The starting design is an 83-residue minibinder that lays its first two helices against holo-acyl carrier protein synthase from Malacoplasma penetrans. All the structures and outcomes described here come from computation, and none has been measured.

Target sequence: MNYKMEKTINKPNFNIGIDVTKIDYFVNKSDKFIKRLLTDNEYNQYLKIDNNLKPRFLASRWALKEATFKAINEFHKIFFINIEFIKNDNNSYTCTTFKNVKVSISYDGNQVFATAIYLN

Starting design: GKEEAEDTLVQLMYLVHQREFPGEKGKLLDLIDTVLNVDVNSPDQILEAASKMSPREREIFAVYIVLAIPVEPAFEEEERRRQ

Predicted starting complex, target first:
């Protein structure tokens, strides 16, 4: 009956998060640190990356997790290091922990920029 | 469990750093790496790690150490005084 009117009144709810991190912060991190930062599925991807790219892998996952946590922390109780991201063949990232989280990442030199949008 | 204590440590260190020391992410990451590698049964390692911390970071670290050390119940013979 008033479906169009209700849709017009109900604006989309979303939160955003952003993070920037430096790749060299992740050079020479211990195995213990790496295994705590990464989920098992992320660690399996990590093992396949060339060694010279592993710091960037870690930086990207930290940035994605922090950005996502900033977007979702008022709605979900979670340890942010447990939020999982899998890199797809087209270089996009999928958050497997939350279906309603979309992320994007960019690199410039030693920096990683991550954005997250949570659609509540 | 010990993994839950580590998850709690990482989260609390992050939250404290975000409030108190924004923009010092390199120090946060180094601190997390350090504390994850501390042998909680080694007083020397605990003291060395703590020497690098602020007062608030030491409070979080102390809680983590208590949660990570296996502690057996201790009994004292205080009930005999009531007789």

On binder helix 1, Glu6 and Asp7 form salt bridges with target Arg36, while Val10, Gln11, Tyr14 and Leu15 cover a patch made of target Phe69, Phe79, Phe80 and Ile81. On helix 2, Lys25 pairs with target Asp19 and Glu66, Leu29 and Ile32 meet an aromatic cluster around target Phe33 and Trp62, and Asp33 hydrogen-bonds to target Ser30. Each design is made from, and compared with, the best so far, called the parent sequence. All replacements are in the binder.

The first design combines p.Glu6Pro, p.Tyr14Leu and p.Leu36Val, and is predicted to impair binding severely. Pro6 gives up salt bridges to target Lys32 and Arg36 and may distort helix 1. Leu14 reaches target Trp62 and keeps Phe80, but loses the tyrosine's hydrogen bond to Glu66 and its contact with Phe69. Val36 gains target Phe33 and Lys32, while binder Val10 loses its packing. The blame cannot be apportioned.

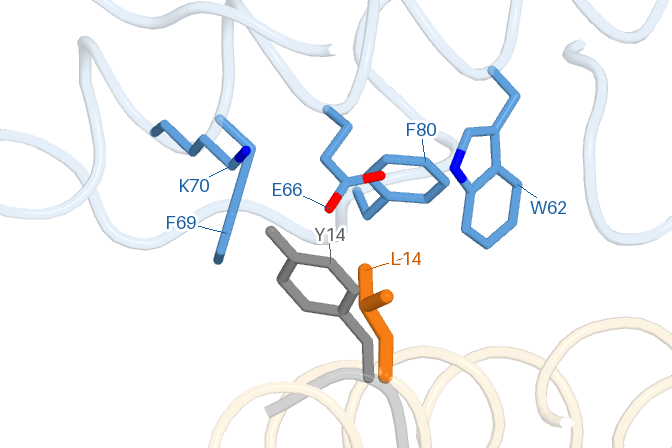
The p.Tyr14Leu site near target Trp62, Glu66, Phe69 and Phe80, with the old side chain gray, the new one orange and target residues blue. Here and below, any dashes link polar atoms that lie close in one sampled model; only those that persist from model to model count as bonds in the text.

Together, p.Glu3Leu, p.Gln11Val and p.Asp30His are expected to reduce affinity sharply. The short Val11 retains target Phe79 but loses Phe69 and the hydrogen bonds to the backbone of Ile78 and Phe80. Leu3 only grazes target Arg36, and His30 forfeits the salt bridge to target Lys29. The starting design remains the parent sequence.

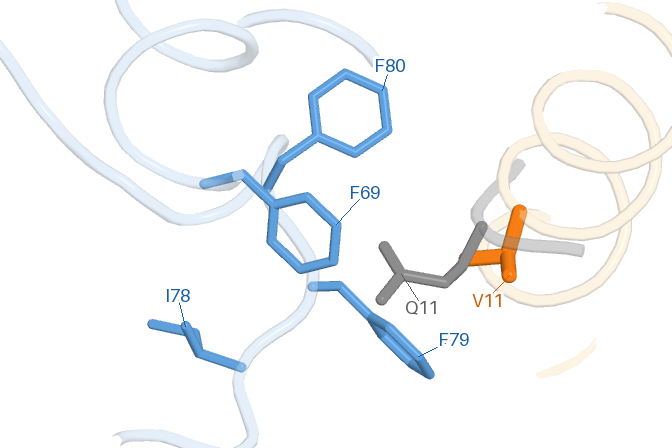
The p.Gln11Val site beside target Phe69, Ile78, Phe79 and Phe80.

The single replacement p.Leu29Ile is predicted to improve binding. Both isomers pack against target Tyr25, Phe26, Phe33 and Trp62, so the local contacts do not explain the gain. Isoleucine may seat the binder a little differently: on helix 1, Glu3, Asp7 and Thr8 gain packing against target Arg36, Ile81 and Phe79 respectively, while Gln11 loses its bond to target Ile78. This design becomes the parent sequence.

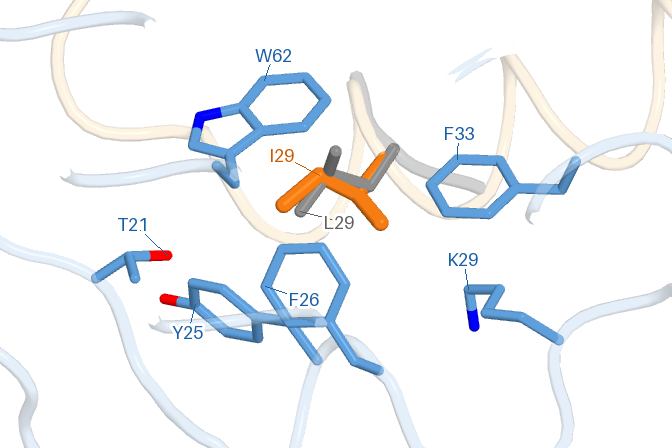
The p.Leu29Ile site among target Tyr25, Phe26, Phe33 and Trp62.

With p.Lys2Tyr, p.Gln11Met and p.Asp30Tyr, predicted binding is essentially unchanged. Met11 trades the hydrogen bond to target Phe80 for packing against that residue, and keeps Phe69 and Phe79. Tyr2 removes a positive charge near target Lys32, Tyr30 drops the salt bridge to target Lys29, and neither ring finds a lasting partner. Gains and losses may cancel, and the replacements are not kept.

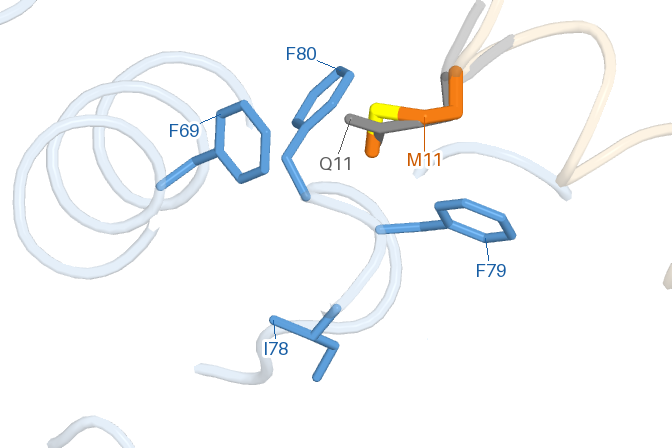
The p.Gln11Met site with target Phe69, Phe79 and Phe80.

A design carrying p.Gly26Pro, p.Lys27Ile and p.Ile29Pro is expected to reduce affinity greatly. It has no reliable modelled position on the target, so its contacts cannot be read. Proline lacks the backbone hydrogen that a helix needs, and two of them plausibly disrupt helix 2 just where Ile29 meets the aromatic cluster.

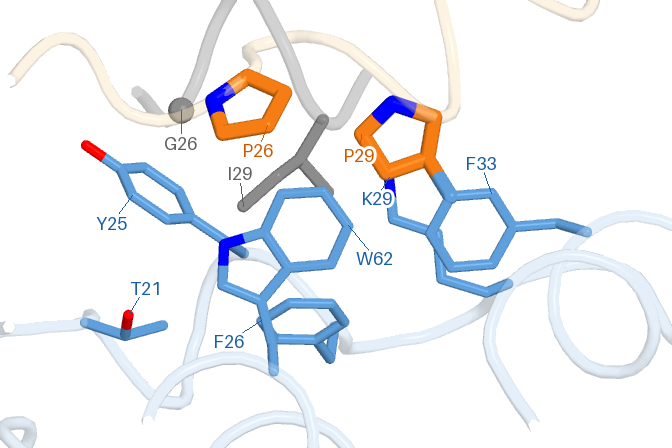
The p.Ile29Pro and p.Gly26Pro sites near target Tyr25, Phe26, Phe33 and Trp62.

The combination of p.Glu3Asp, p.Gln11Arg and p.Gln18Trp is predicted to impair binding. Arg11 keeps target Phe79 but loses Phe69 and the bond to Phe80, and the shorter Asp3 no longer reaches target Arg36. Binder Glu6 and Asp7 also lose packing. New contacts, including Trp18 against target Lys70, apparently do not compensate.

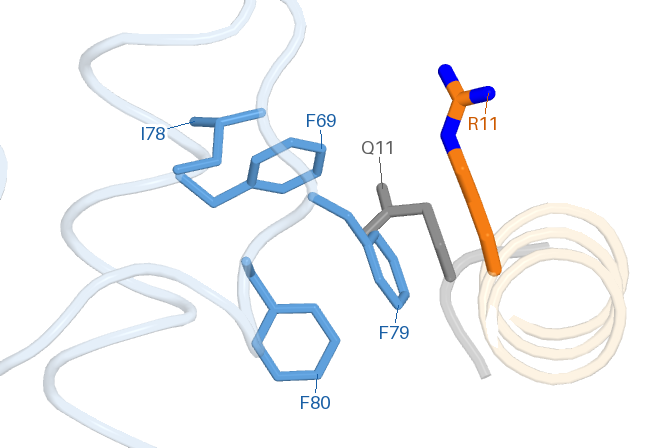
The p.Gln11Arg site next to target Phe69, Phe79 and Phe80.

For p.Val10Lys, p.Gln18Ser and p.Gly26Ala, the expectation is a large reduction in affinity. Val10 packs against target Ile81, whereas Lys10 brings a positive charge up to target Arg36. Repulsion is a plausible cause, though it is not tested alone. Binder Glu6 also loses its salt bridge to target Lys32, and Gln11 its bond to target Phe80. Ser18 gives up only marginal contacts, and Ala26 adds packing on target Tyr25.

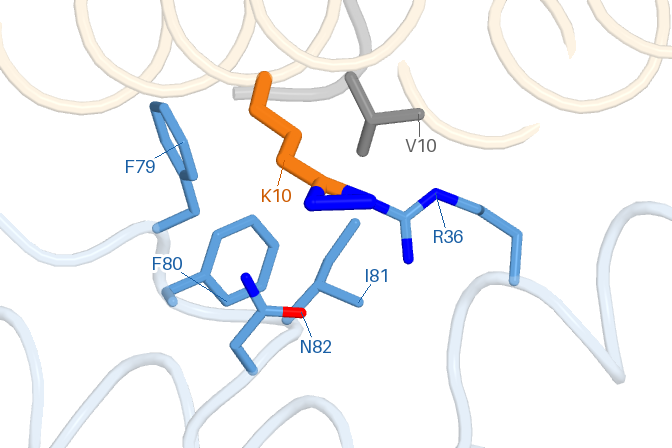
The p.Val10Lys site near target Arg36, Phe80 and Ile81.

Introducing p.Glu3Ala, p.Lys25Pro and p.Asp33Asn is predicted to impair binding heavily, leaving the binder without a dependable placement. In the parent sequence, Lys25 bridges target Asp19 and Glu66, bonds to the backbone of Val20, and packs against Thr21 and Tyr25. Proline can supply neither that charge nor that reach. It is a natural suspect, although Ala3 and Asn33 also alter contacts, at target Arg36 and Ser30.

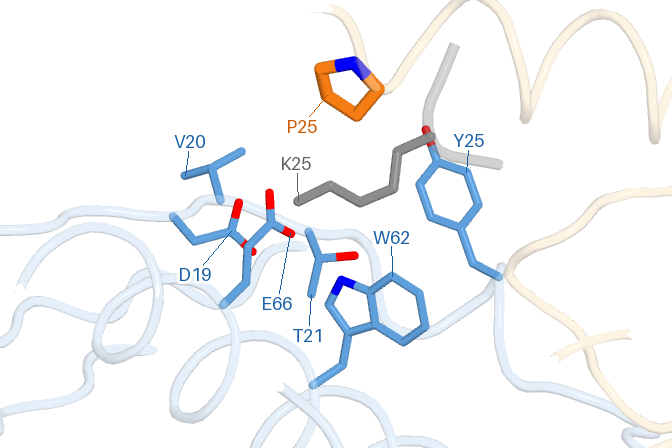
The p.Lys25Pro variant laid onto the parent's pose, with target Asp19, Val20, Tyr25 and Glu66.

On its own, p.Gln11His leaves expected affinity about the same. Histidine preserves the hydrogen bond to the target Phe80 backbone and packs against Phe69, Phe79 and Phe80. A polar ring seems an adequate substitute for the amide here, but the parent sequence is retained.

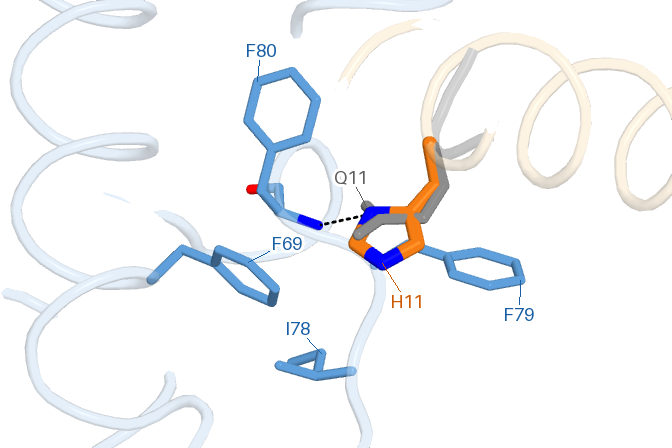
The p.Gln11His site against target Phe69, Phe79 and Phe80.

The lone replacement p.Asp33Tyr is predicted to impair binding markedly. Aspartate hydrogen-bonds to both the side chain and the backbone of target Ser30. Tyrosine packs against target Lys29, Ser30 and Phe33 but makes neither bond, and binder Leu36 loses contact with target Lys32. The likely lesson is that this loop needs a compact hydrogen-bond acceptor more than it needs extra surface.

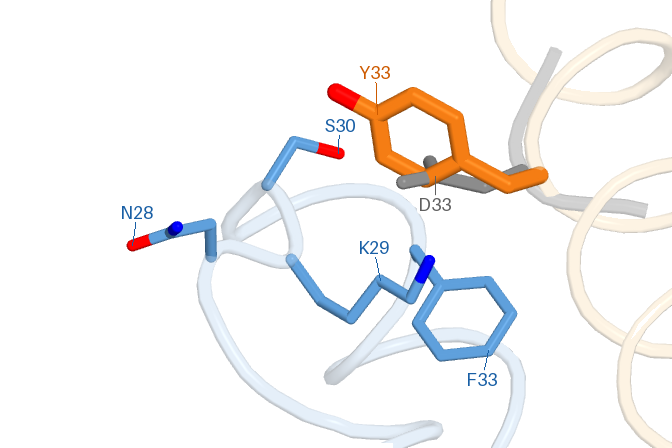
The p.Asp33Tyr site beside target Lys29, Ser30 and Phe33.

A design joining p.Gln11His, p.Lys27Leu and p.Pro73Ala is expected to enhance affinity. His11 again adds packing on target Phe80 while keeping the backbone bond, but that made no clear difference alone. Position 27 in helix 2 and position 73 in helix 4 have no stable target contact before or after. Leucine and alanine both suit helices and might steady the binder's fold, though the contacts do not show where the gain arises. All three replacements enter the parent sequence.

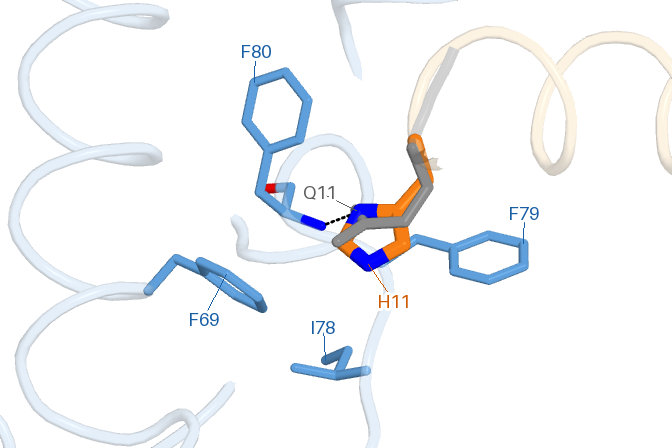
The p.Gln11His site in this design, with target Phe69, Phe79 and Phe80.

Shortening an acidic side chain with p.Glu6Asp has no appreciable effect on predicted binding and is not carried forward. Asp6 keeps the salt bridge to target Lys32 and the packing on Arg36, but loses its salt bridge to the latter. Binder Glu3 and Asp7 also pair with that arginine, which may make one partner dispensable.

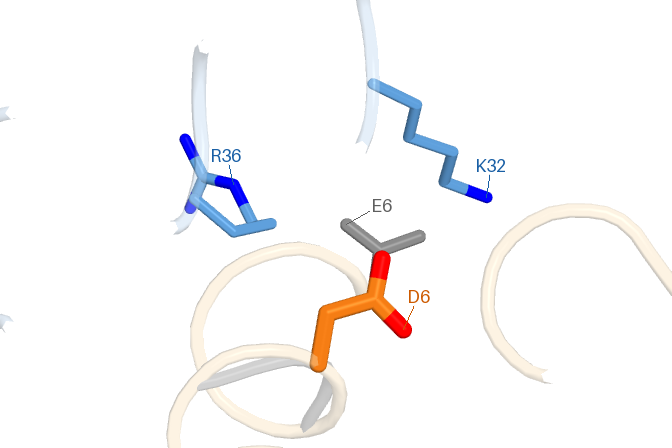
The p.Glu6Asp site facing target Lys32 and Arg36.

The set p.Glu3Gln, p.Ile29Phe and p.Asp30Tyr is expected to reduce affinity steeply, and no trustworthy bound arrangement emerges. It alters the acidic partners of target Arg36 and Lys29 and puts a large ring where Ile29 fits among the target's aromatics. Since Tyr30 has already appeared in a neutral design, crowding by Phe29 is a reasonable but unproven explanation.

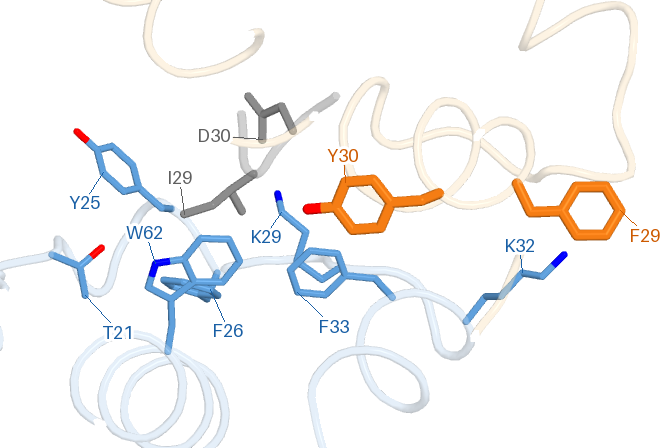
The p.Ile29Phe and p.Asp30Tyr variant laid onto the parent's pose, near target Tyr25, Lys29, Phe33 and Trp62.

By itself, p.Ile29Glu is predicted to impair binding profoundly, again with no convincing placement. Ile29 is surrounded by target Tyr25, Phe26, Lys29, Phe33 and Trp62. Burying a carboxylate in this largely nonpolar site probably costs more than the nearby lysine can repay.

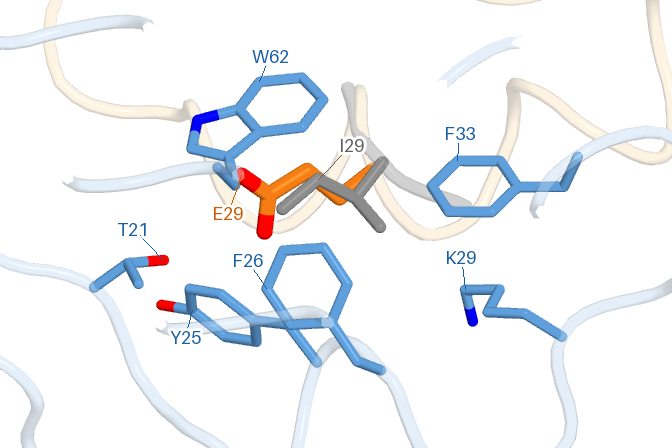
The p.Ile29Glu variant laid onto the parent's pose, among target Tyr25, Phe26, Phe33 and Trp62.

Expected affinity holds steady with p.Glu3Gln alone, which is not retained. Gln3 loses the salt bridge to target Arg36 but still packs against it. This charge appears optional, which strengthens the suspicion of Phe29 in the earlier design that shared this replacement.

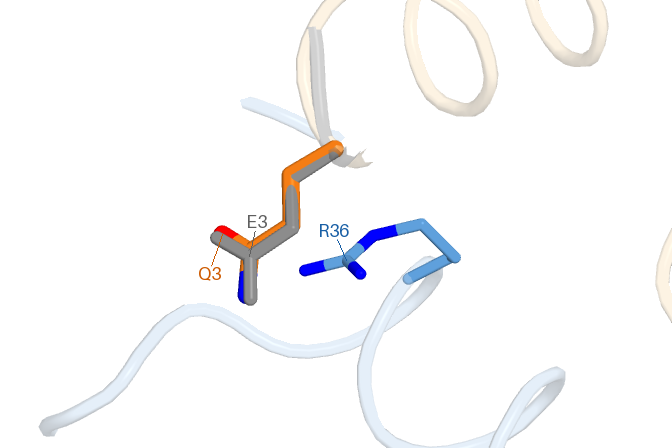
The p.Glu3Gln site beside target Arg36.

The reversion p.His11Gln makes little difference to predicted binding. Glutamine loses packing on target Phe69 and Phe80 but keeps Phe79 and the bond to the Phe80 backbone. The earlier gain therefore probably comes from Leu27, Ala73 or both. His11 stays in the parent sequence.

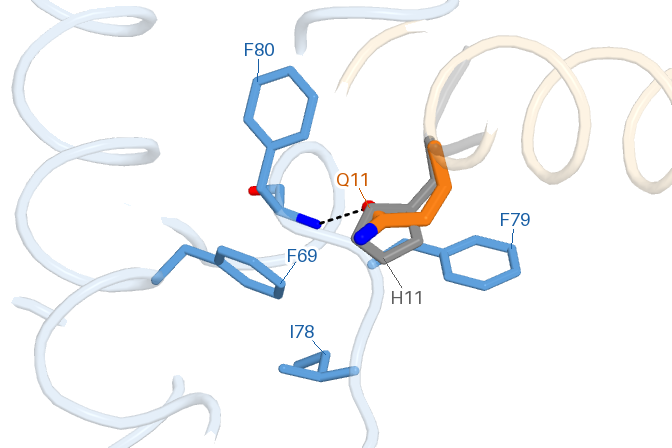
The p.His11Gln site with target Phe69, Phe79 and Phe80.

With p.Thr8Val, expected affinity is likewise about level, and the parent sequence stands. The two side chains have similar shapes and both pack against target Phe79, suggesting that the threonine hydroxyl contributes little.

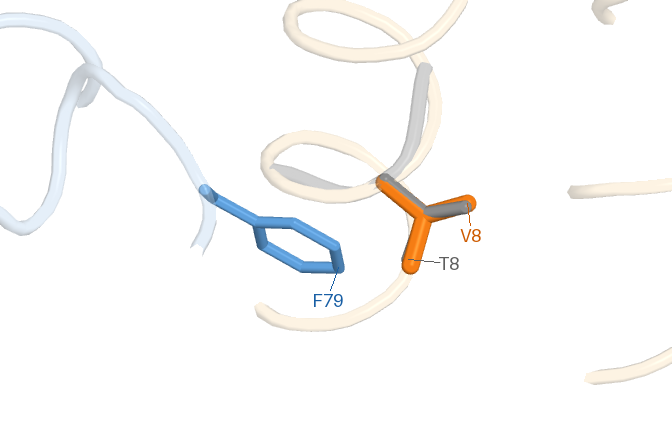
The p.Thr8Val site against target Phe79.

The best design overall carries p.Gln11His, p.Lys27Leu, p.Leu29Ile and p.Pro73Ala. It is predicted to improve binding greatly over the start, and its interface is modelled with confidence.

Final design: GKEEAEDTLVHLMYLVHQREFPGEKGLLIDLIDTVLNVDVNSPDQILEAASKMSPREREIFAVYIVLAIPVEAAFEEEERRRQ

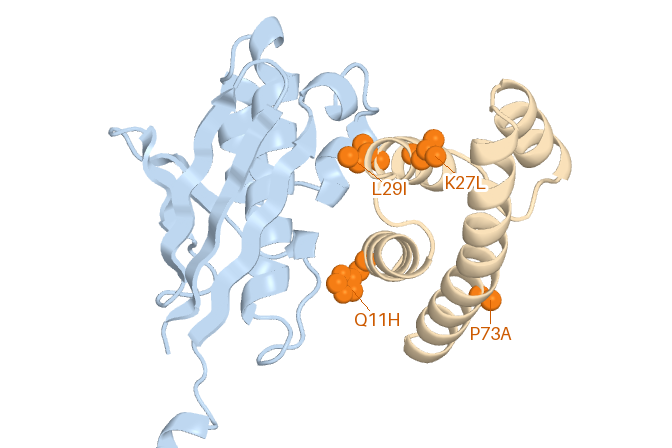
The final complex, with the target pale blue, the binder pale orange and side chains that differ from the start as orange spheres.

Against this target, the predictions favor an aliphatic side chain at binder position 29, isoleucine over leucine, to fill the aromatic cluster, and aspartate at 33 to hydrogen-bond to target Ser30. These preferences rest on single replacements. Evidence from combined replacements also favors Lys25 between target Asp19 and Glu66, Tyr14 for packing and its bond to target Glu66, and a nonpolar residue at 10. Position 11 accepts glutamine, histidine and probably methionine, each of which engages target Phe80 by a hydrogen bond, packing or both. The modelled interface keeps acidic residues facing target Lys32 and Arg36, although individual salt bridges from positions 3 and 6 can be spared. The predictions argue against a carboxylate at 29 and tyrosine at 33 and, less directly, against an aromatic ring at 29, a positive charge at 10, valine or arginine at 11, and proline in either contact helix.